A binding site that mixes acidic and nonpolar side chains poses a chemical problem: an antibody must cover the greasy surfaces without stranding the carboxylates away from water or a polar partner. The target here, a DUF952 domain-containing protein, offered such a site on its helices and neighboring loops.

Target sequence: MALIFHLTYKDAWEAAKPTGEYAAPSLVEEGFIHCSKDIPQLLKVSARLYPGDANLLVLDVDLDKLNSPIKEEPSRSGEIYPHIYGMLNADAVVRERVLKVDADGQHFLEV

Starting antibody Fv: VH: QVQLKESGPGLVAPSQSLSITCTVSGFSLTSSFVNWVRQPPGKGLEWLGMIFSTGLTLYNSALKSRLSISKDNSKSQVFLKMNSLHTDDTARYYCARSERVYFKYWGQGTTLTVSS VL: DIQMTQSPASLSASVGETVTITCRASGNLYGYVAWYQQKQGKSPQLLVYYASNLADGVPSRFSGSGSGTQYSLKINSLQPEDFGSYYCQHSFILPFTFGGGTKLEIK

The predicted pose of the binder on its target:
């Protein structure tokens, strides 16, 4: 099972989940949904863009179930990130995890 | 200069279909996102949907079953099609170019009246 | 769907006054809010994006603020050219929705 990971606001995912399809704000803003290749990459994004935010979920996306195409594209830093060019079908999400915040404000996932 | 202009039939009978054309200039449809928004007389604004530079379309779920957005990049045209018209579809129809998630450039709008 | 409740629906004010228009959302918008001005018979014009950024060419007497579920547009020292309708709009999740509008009339 090949996985990529999407960082989302809880409210956005919960609103989209019963409709069967999800459009992250970046899809409309930039034309694609930002994803991460692994959890270390995702945690860099969470620390940079959402410092201390307790309202986040990590979605595990199964590439075999995803209806929309993926492109692997460089960020400003040159690091390669997977981008979903279309809606994320909800049945491609095989796991949801709360991204927790420790006492120092750092994001982590429960083992 | 970025410009958008809508053109449509003006008056259409109920149950018929609508096609409105947005003709753009000053930018390329291969690098821009275009939205459709309508405004019934004396009322507020309603987002209908959009088409991406790639041709991906998104729709307002309330209208999705009746609505189709397409484009011809070489003619600089975006098309809004709507089936099964009701008198409630009477409105001014705008096309607008997105700057990220906000609509900076708007056409003048074209009025559609749906009446027997 | 996130509902946008805009208030007041209409407002009369004199030139030189300061007015505030408010939008309340049924869910957190995370700052994904824009404000538009629409003069009678004309297309909407963008005033504010991402809750608080002024669009190019918009006078500094306009300002946007807010977070979470509540956002405001403030017009300081109202001018004759400011009358018309004002709309908030969210772009956080689909569908994008507009507030019901505020008609601003000059006394």
């Amino acid at each position: 099972m090949a996985l990529i990971f999407h960082l989302t606001y809880k409210d956005a995912w919960e609103a989209a989940k019963p409709t069967g399809e999800y459009a992250a704000p970046s899809l409309v803003e930039e034309g694609f949904i930002h994803c991460s290749k692994d959890i270390p990459q995702l945690l860099k994004v969470s620390a940079r863009l959402y410092p201390g935010d307790a309202n986040l979920l990590v979605l595990d996306v199964d590439l075999d179930k995803l209806n929309s195409p993926i492109k692997e594209e460089p960020s400003r830093s040159g690091e390669i990130y997977p981008h979903i060019y279309g809606m994320l079908n909800a049945d491609a999400v095989v796991r949801e995890r709360v991204l927790k915040v420790d006492a120092d404000g750092q994001h982590f996932l429960e083992v | 200069q970025v410009q958008l202009k809508e053109s449509g039939p003006g008056l259409v009978a109920p149950s018929q279909s609508l096609s409105i054309t947005c003709t753009v200039s000053g930018f390329s449809l291969t690098s821009s996102f275009v939205n459709w928004v309508r405004q019934p007389p004396g009322k507020g604004l309603e987002w209908l949907g959009m088409i991406f530079s790639t041709g991906l379309t998104l729709y307002n779920s309330a209208l999705k079953s009746r609505l189709s957005i397409s484009k011809d990049n070489s003619k600089s045209q975006v098309f809004l099609k709507m089936n099964s018209l009701h008198t409630d579809d009477t409105a001014r129809y705008y096309c607008a170019r997105s700057e990220r998630v906000y609509f900076k450039y708007w056409g003048q709008g074209t009025t559609l009246t749906v009446s027997s | 769907d996130i509902q946008m409740t805009q208030s007041p629906a209409s407002l009369s004010a004199s030139v030189g006054e300061t007015v505030t228009i408010t939008c309340r959302a049924s869910g957190n918008l995370y700052g994904y809010v824009a404000w538009y001005q629409q003069k009678q018979g004309k297309s909407p014009q963008l005033l504010v994006y991402y809750a608080s950024n002024l669009a190019d060419g918009v006078p500094s007497r306009f300002s946007g603020s807010g977070s979470g579920t509540q956002y405001s547009l403030k017009i300081n020292s109202l001018q004759p050219e400011d009358f018309g309708s004002y709309y908030c709009q969210h772009s956080f999740i689909l569908p994008f929705t507009f507030g019901g509008g505020t008609k601003l009339e000059i006394k």

HC and LC mark the antibody's heavy and light chains, each numbered sequentially; unprefixed residues belong to the target. All structures and effects came from computation, not from experiment.

## Variant 1: HC R100G

HC R100, in CDR-H3, lay against target E29 and formed a salt bridge with it. Mutation to glycine left predicted binding about the same. The glycine only grazed V28 and E29, and LC F92 lost contact with P25. The ion pair apparently contributed little, perhaps because water competes well for such charges.

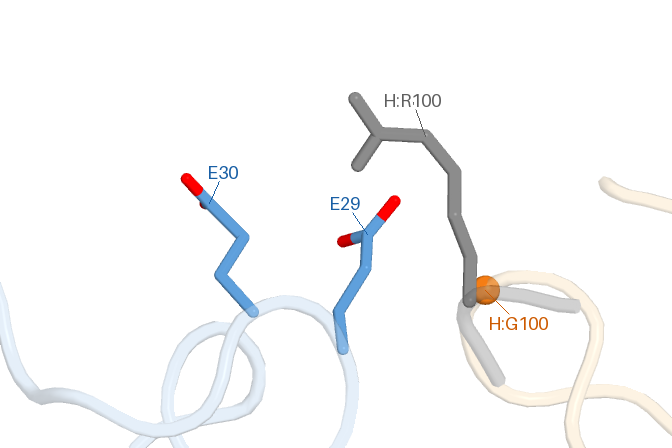
HC R100G near target E29 and E30, with the old side chain gray, the new residue orange and the target's residues blue. Each close-up shows one of several predicted models, with close polar atoms joined by dashes; some don't hold up in repeat predictions, and the text doesn't count them.

## Variant 2: HC F52Y

HC F52, in CDR-H2, rested on L27, V28 and G31. Tyrosine came out behind in the prediction. It kept those contacts and hydrogen-bonded to the backbone of L27 and V28, but HC F33 lost G31 and LC L94 lost A23. The added bulk may have displaced neighboring contacts.

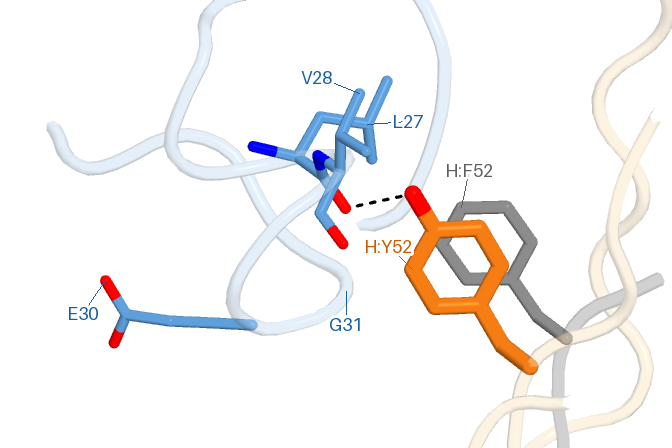
HC F52Y with target L27, V28, E30 and G31.

## Variant 3: HC and LC unchanged except LC Y30V

In CDR-L1, LC Y30 covered Y9 and D11 and hydrogen-bonded to D11. With valine, predicted affinity fell. Only the Y9 contact survived, although LC L94 gained M87. Valine was probably too short to replace the ring's broad surface.

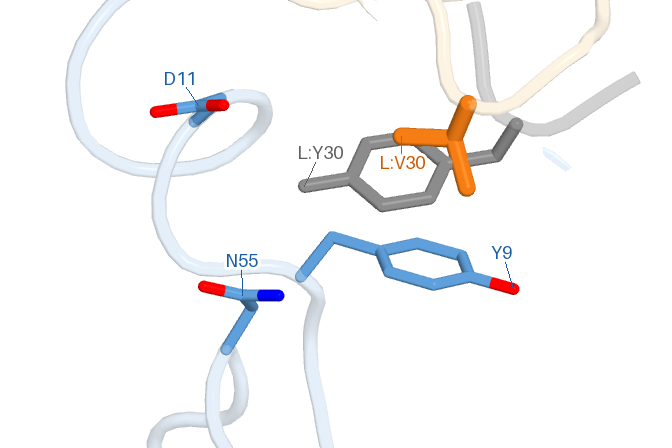
LC Y30V with target Y9, D11 and N55.

## Variant 4: LC Y30N

Asparagine next replaced the same tyrosine over Y9 and D11. The predicted effect was negative. Again the new residue reached only Y9, while LC L94 picked up M87. A small polar group evidently could not stand in for the ring either.

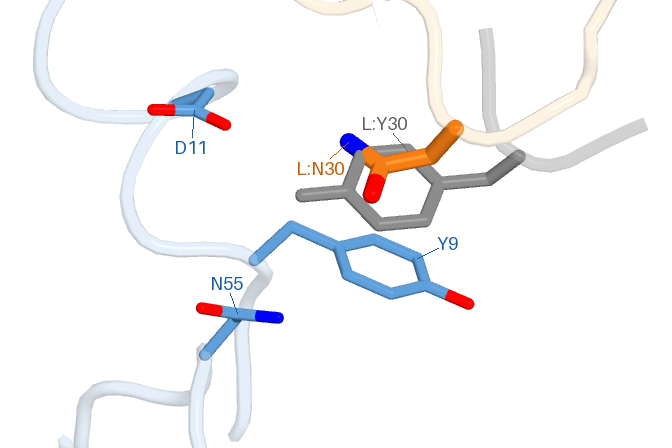
LC Y30N beside target Y9, D11 and N55.

## Variant 5: LC F96V

LC F96, in CDR-L3, touched V28. Shortening it to valine made no appreciable difference to predicted affinity. Valine had no stable contact with the target, suggesting that this ring was dispensable. The starting antibody remained the best design so far.

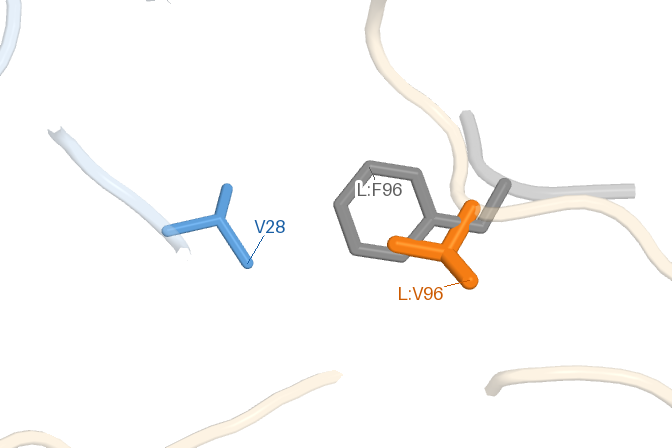
LC F96V near target V28.

## Variant 6: LC F92M

The ring of LC F92, also in CDR-L3, spanned Y9, A12 and P25. The methionine variant was a poorer predicted binder. It held Y9 and P25 but lost A12, so a slender, flexible chain probably matched this surface less well.

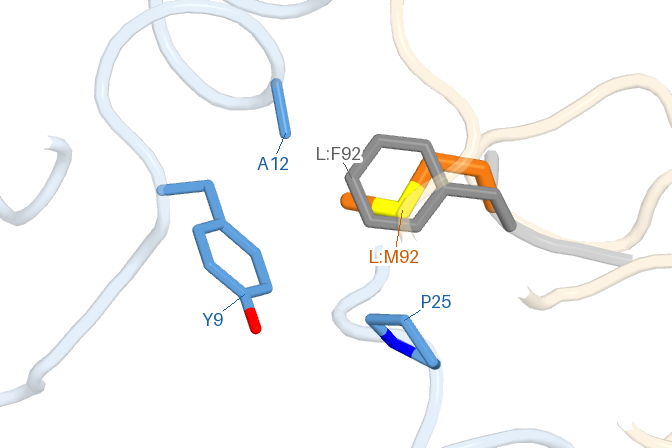
LC F92M with target Y9, A12 and P25.

## Variant 7: HC L58G

HC L58, in CDR-H2, sat against L27 and M87. Glycine was predicted to weaken binding greatly. The complex could not be modelled reliably, leaving its contacts unknown. Removing nonpolar cover from these target side chains is a plausible cause, as is a more flexible backbone.

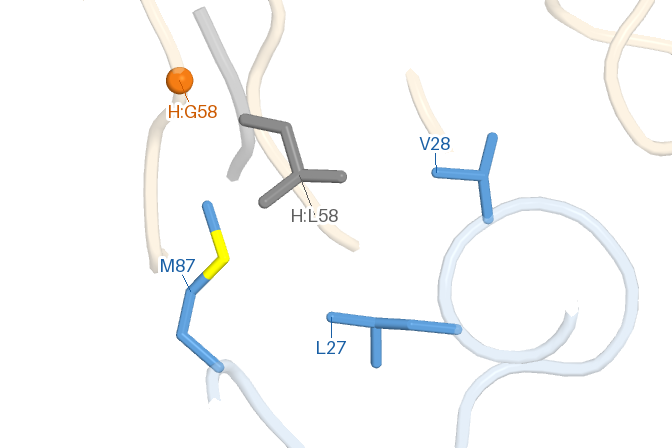
HC L58G with target L27, V28 and M87.

## Variant 8: LC Y32R

LC Y32, in CDR-L1, lay on P25. Predicted affinity dropped with arginine. It retained P25 and formed a salt bridge with E29, and HC L56 gained L27, but LC Y50 lost its hydrogen bond to E29 and HC F33 lost E30. Aromatic rings pair well with proline, and the charge apparently could not compensate.

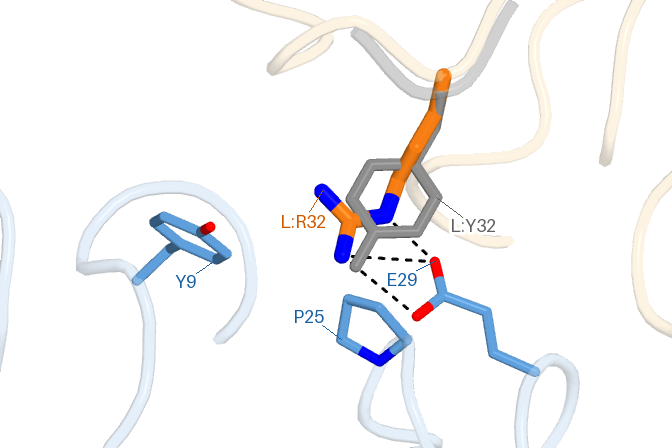
LC Y32R with target Y9, P25 and E29.

## Variant 9: LC Y50R

LC Y50, in CDR-L2, hydrogen-bonded to E29. The arginine variant came out far behind in the prediction, although it made a salt bridge with E29. The contacts alone do not explain so large a loss; repulsion from HC R100, another partner of that glutamate, is one possibility.

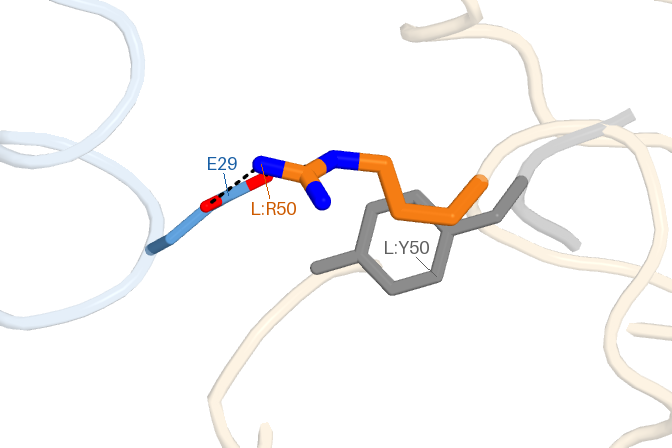
LC Y50R beside target E29.

## Variant 10: LC Y32D

The tyrosine lying on P25 was changed to aspartate. The predicted effect was strongly negative, and no trustworthy binding arrangement emerged. The mutation removed the ring and probably brought negative charge close to E29, which could explain why it fared worse than arginine.

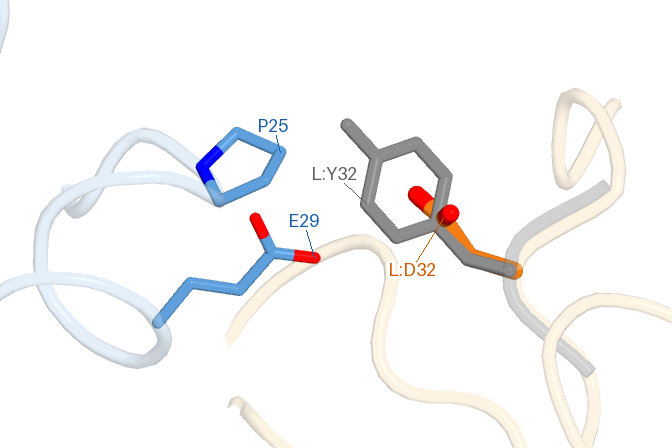
LC Y32D with target P25 and E29.

## Variant 11: HC V101A

HC V101, in CDR-H3, pressed against V28 and E29. Alanine was predicted to strengthen binding, and this variant became the best design so far. The methyl group only brushed those residues, so added contact there was not the explanation. The branched valine may have crowded the target helix or hindered hydration of E29.

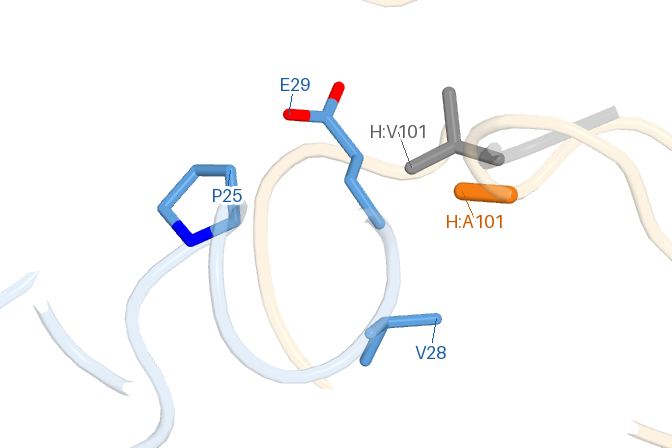
HC V101A with target P25, V28 and E29.

## Variant 12: LC Y30R

With HC V101A carried forward, LC Y30 touched Y9, D11 and N55 and still hydrogen-bonded to D11. Arginine gave a poorer predicted binder. It kept Y9 and formed a salt bridge with D11, but no longer lay against D11 or N55. Surface coverage seemed to matter more than charge pairing.

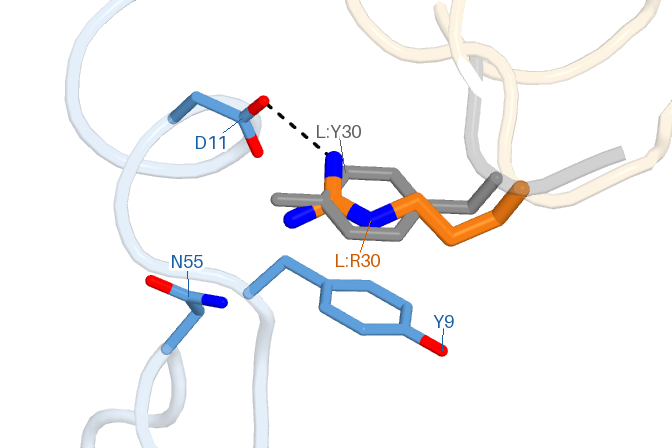
LC Y30R with target Y9, D11 and N55.

## Variant 13: HC F52L

HC F52 now contacted L27 and V28. With leucine, predicted affinity rose, making HC V101A + HC F52L the best design so far. Leucine kept only L27, and LC L94 lost A23, but HC F33 gained V28 and HC L56 gained L27. A smaller side chain may have let its neighbors settle closer, consistent with the poorer result for bulkier tyrosine.

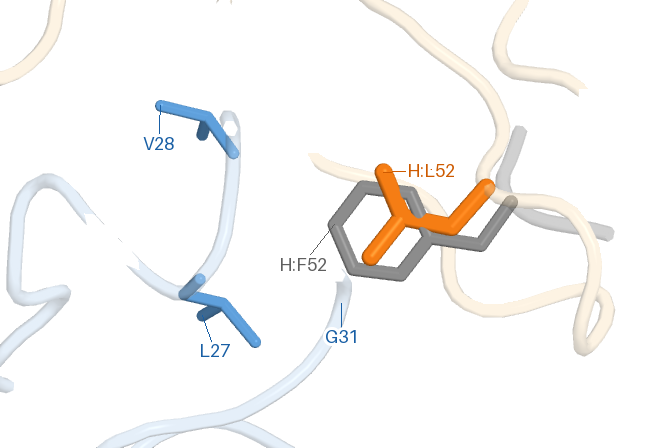
HC F52L with target L27, V28 and G31.

## Variant 14: HC R100G

In the double mutant, HC R100 touched E29 without a salt bridge. Glycine had essentially no predicted effect and was not kept. It scarcely reached V28 or E29, while HC A101 came into contact with E29. The arginine thus appeared dispensable in both backgrounds.

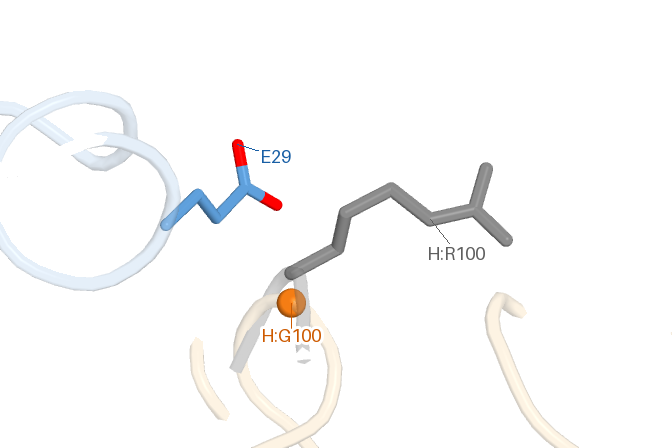
HC R100G near target E29.

## Variant 15: LC F92W

LC F92 now rested on Y9 and A12. Tryptophan came out behind in the prediction. The larger ring kept both and reached P25, but LC Y30 lost N55. Together with the methionine result, this suggested that shape mattered here more than nonpolar bulk.

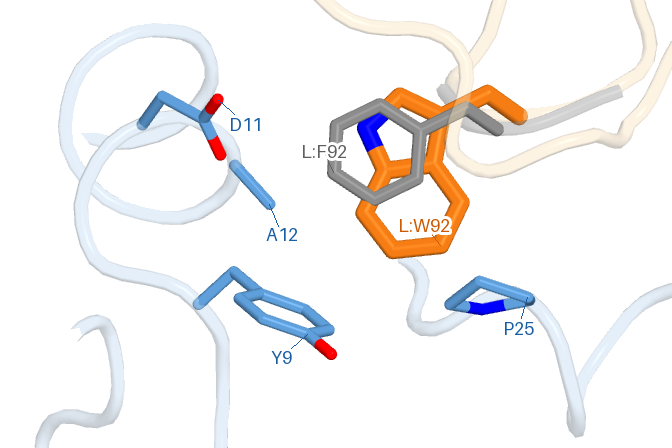
LC F92W with target Y9, D11, A12 and P25.

## Variant 16: LC Y30F

This mutation removed the hydroxyl of LC Y30, which covered Y9, D11 and N55 and hydrogen-bonded to D11. Predicted affinity held steady, and tyrosine was retained. Phenylalanine preserved the coverage without the hydrogen bond. Since valine, asparagine and arginine had all fallen short, the ring was probably the useful feature.

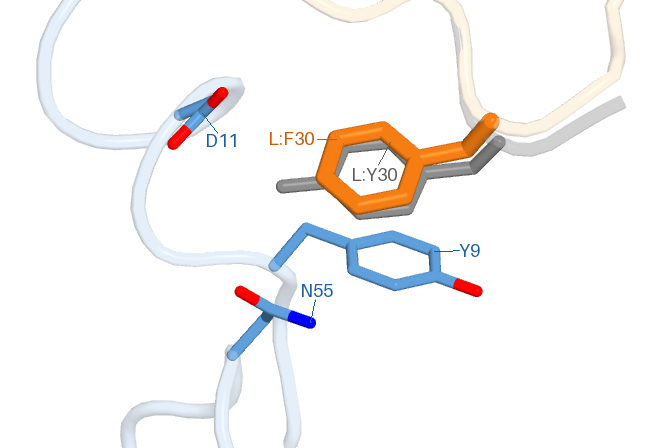
LC Y30F with target Y9, D11 and N55.

## Variant 17: HC S31D

HC S31, in CDR-H1, had no persistent contact with the target. The predicted effect of aspartate was neutral, and it was not adopted. It too stayed off the target, which probably explains the tolerance. A salt bridge appeared elsewhere, between HC K64 and E21, without evident benefit.

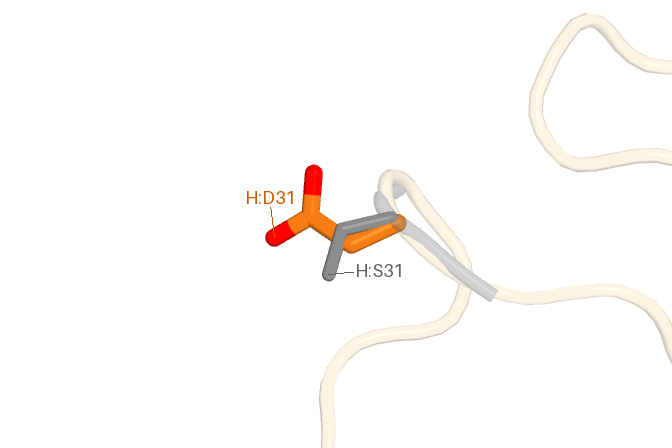
HC S31D, with no target residue close enough to be drawn.

## Variant 18: HC L56V

HC L56, in CDR-H2, leaned on L27. The valine variant finished about level in the prediction and was not kept. Valine touched G86 instead, HC L58 took up L27, LC L94 regained A23 and HC K64 paired with E21, while LC Y30 lost N55. These exchanges may have roughly cancelled.

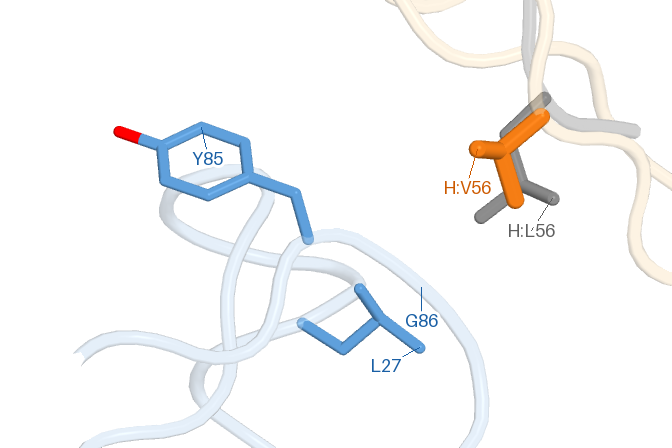
HC L56V with target L27, Y85 and G86.

## The resulting design

The best design overall was HC V101A + HC F52L. It was a far better predicted binder than the starting antibody, and its interface was modelled with confidence.

Final sequence: VH: QVQLKESGPGLVAPSQSLSITCTVSGFSLTSSFVNWVRQPPGKGLEWLGMILSTGLTLYNSALKSRLSISKDNSKSQVFLKMNSLHTDDTARYYCARSERAYFKYWGQGTTLTVSS VL: DIQMTQSPASLSASVGETVTITCRASGNLYGYVAWYQQKQGKSPQLLVYYASNLADGVPSRFSGSGSGTQYSLKINSLQPEDFGSYYCQHSFILPFTFGGGTKLEIK

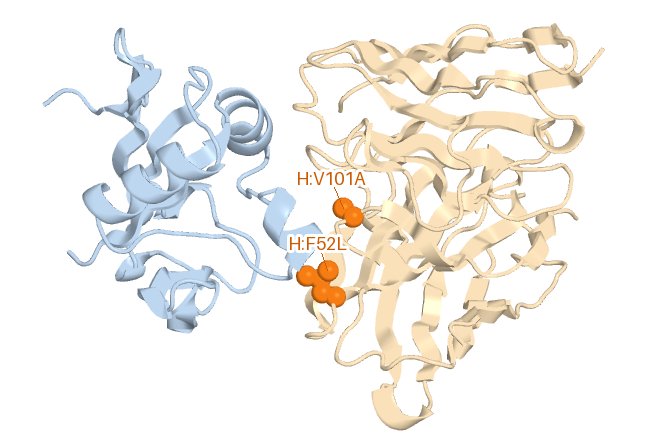
The final complex, with the target pale blue, the antibody pale orange and the side chains that differ from the start as orange spheres.

## What this target asks of a binder

The predictions favored aromatic coverage from the light chain: tyrosine or phenylalanine at LC 30 over Y9, D11 and N55, phenylalanine at LC 92 on Y9 and A12, tyrosine at LC 32 on P25, and tyrosine at LC 50 hydrogen-bonding to E29.

From the heavy chain they favored modest nonpolar side chains: leucine at HC 52 against L27, leucine at HC 58 against M87, and alanine at HC 101 beside V28 and E29. HC F33 and HC M50 also covered V28 but were never varied. HC 31, HC 56, HC 100 and LC 96 tolerated the substitutions tried.

The predictions argued against extra bulk at HC 52 or LC 92, methionine at LC 92, small side chains at LC 30, glycine at HC 58 and aspartate at LC 32. They also argued against trading interface tyrosines for arginine: despite the site's acidity, each such mutation formed a salt bridge and still lowered predicted affinity.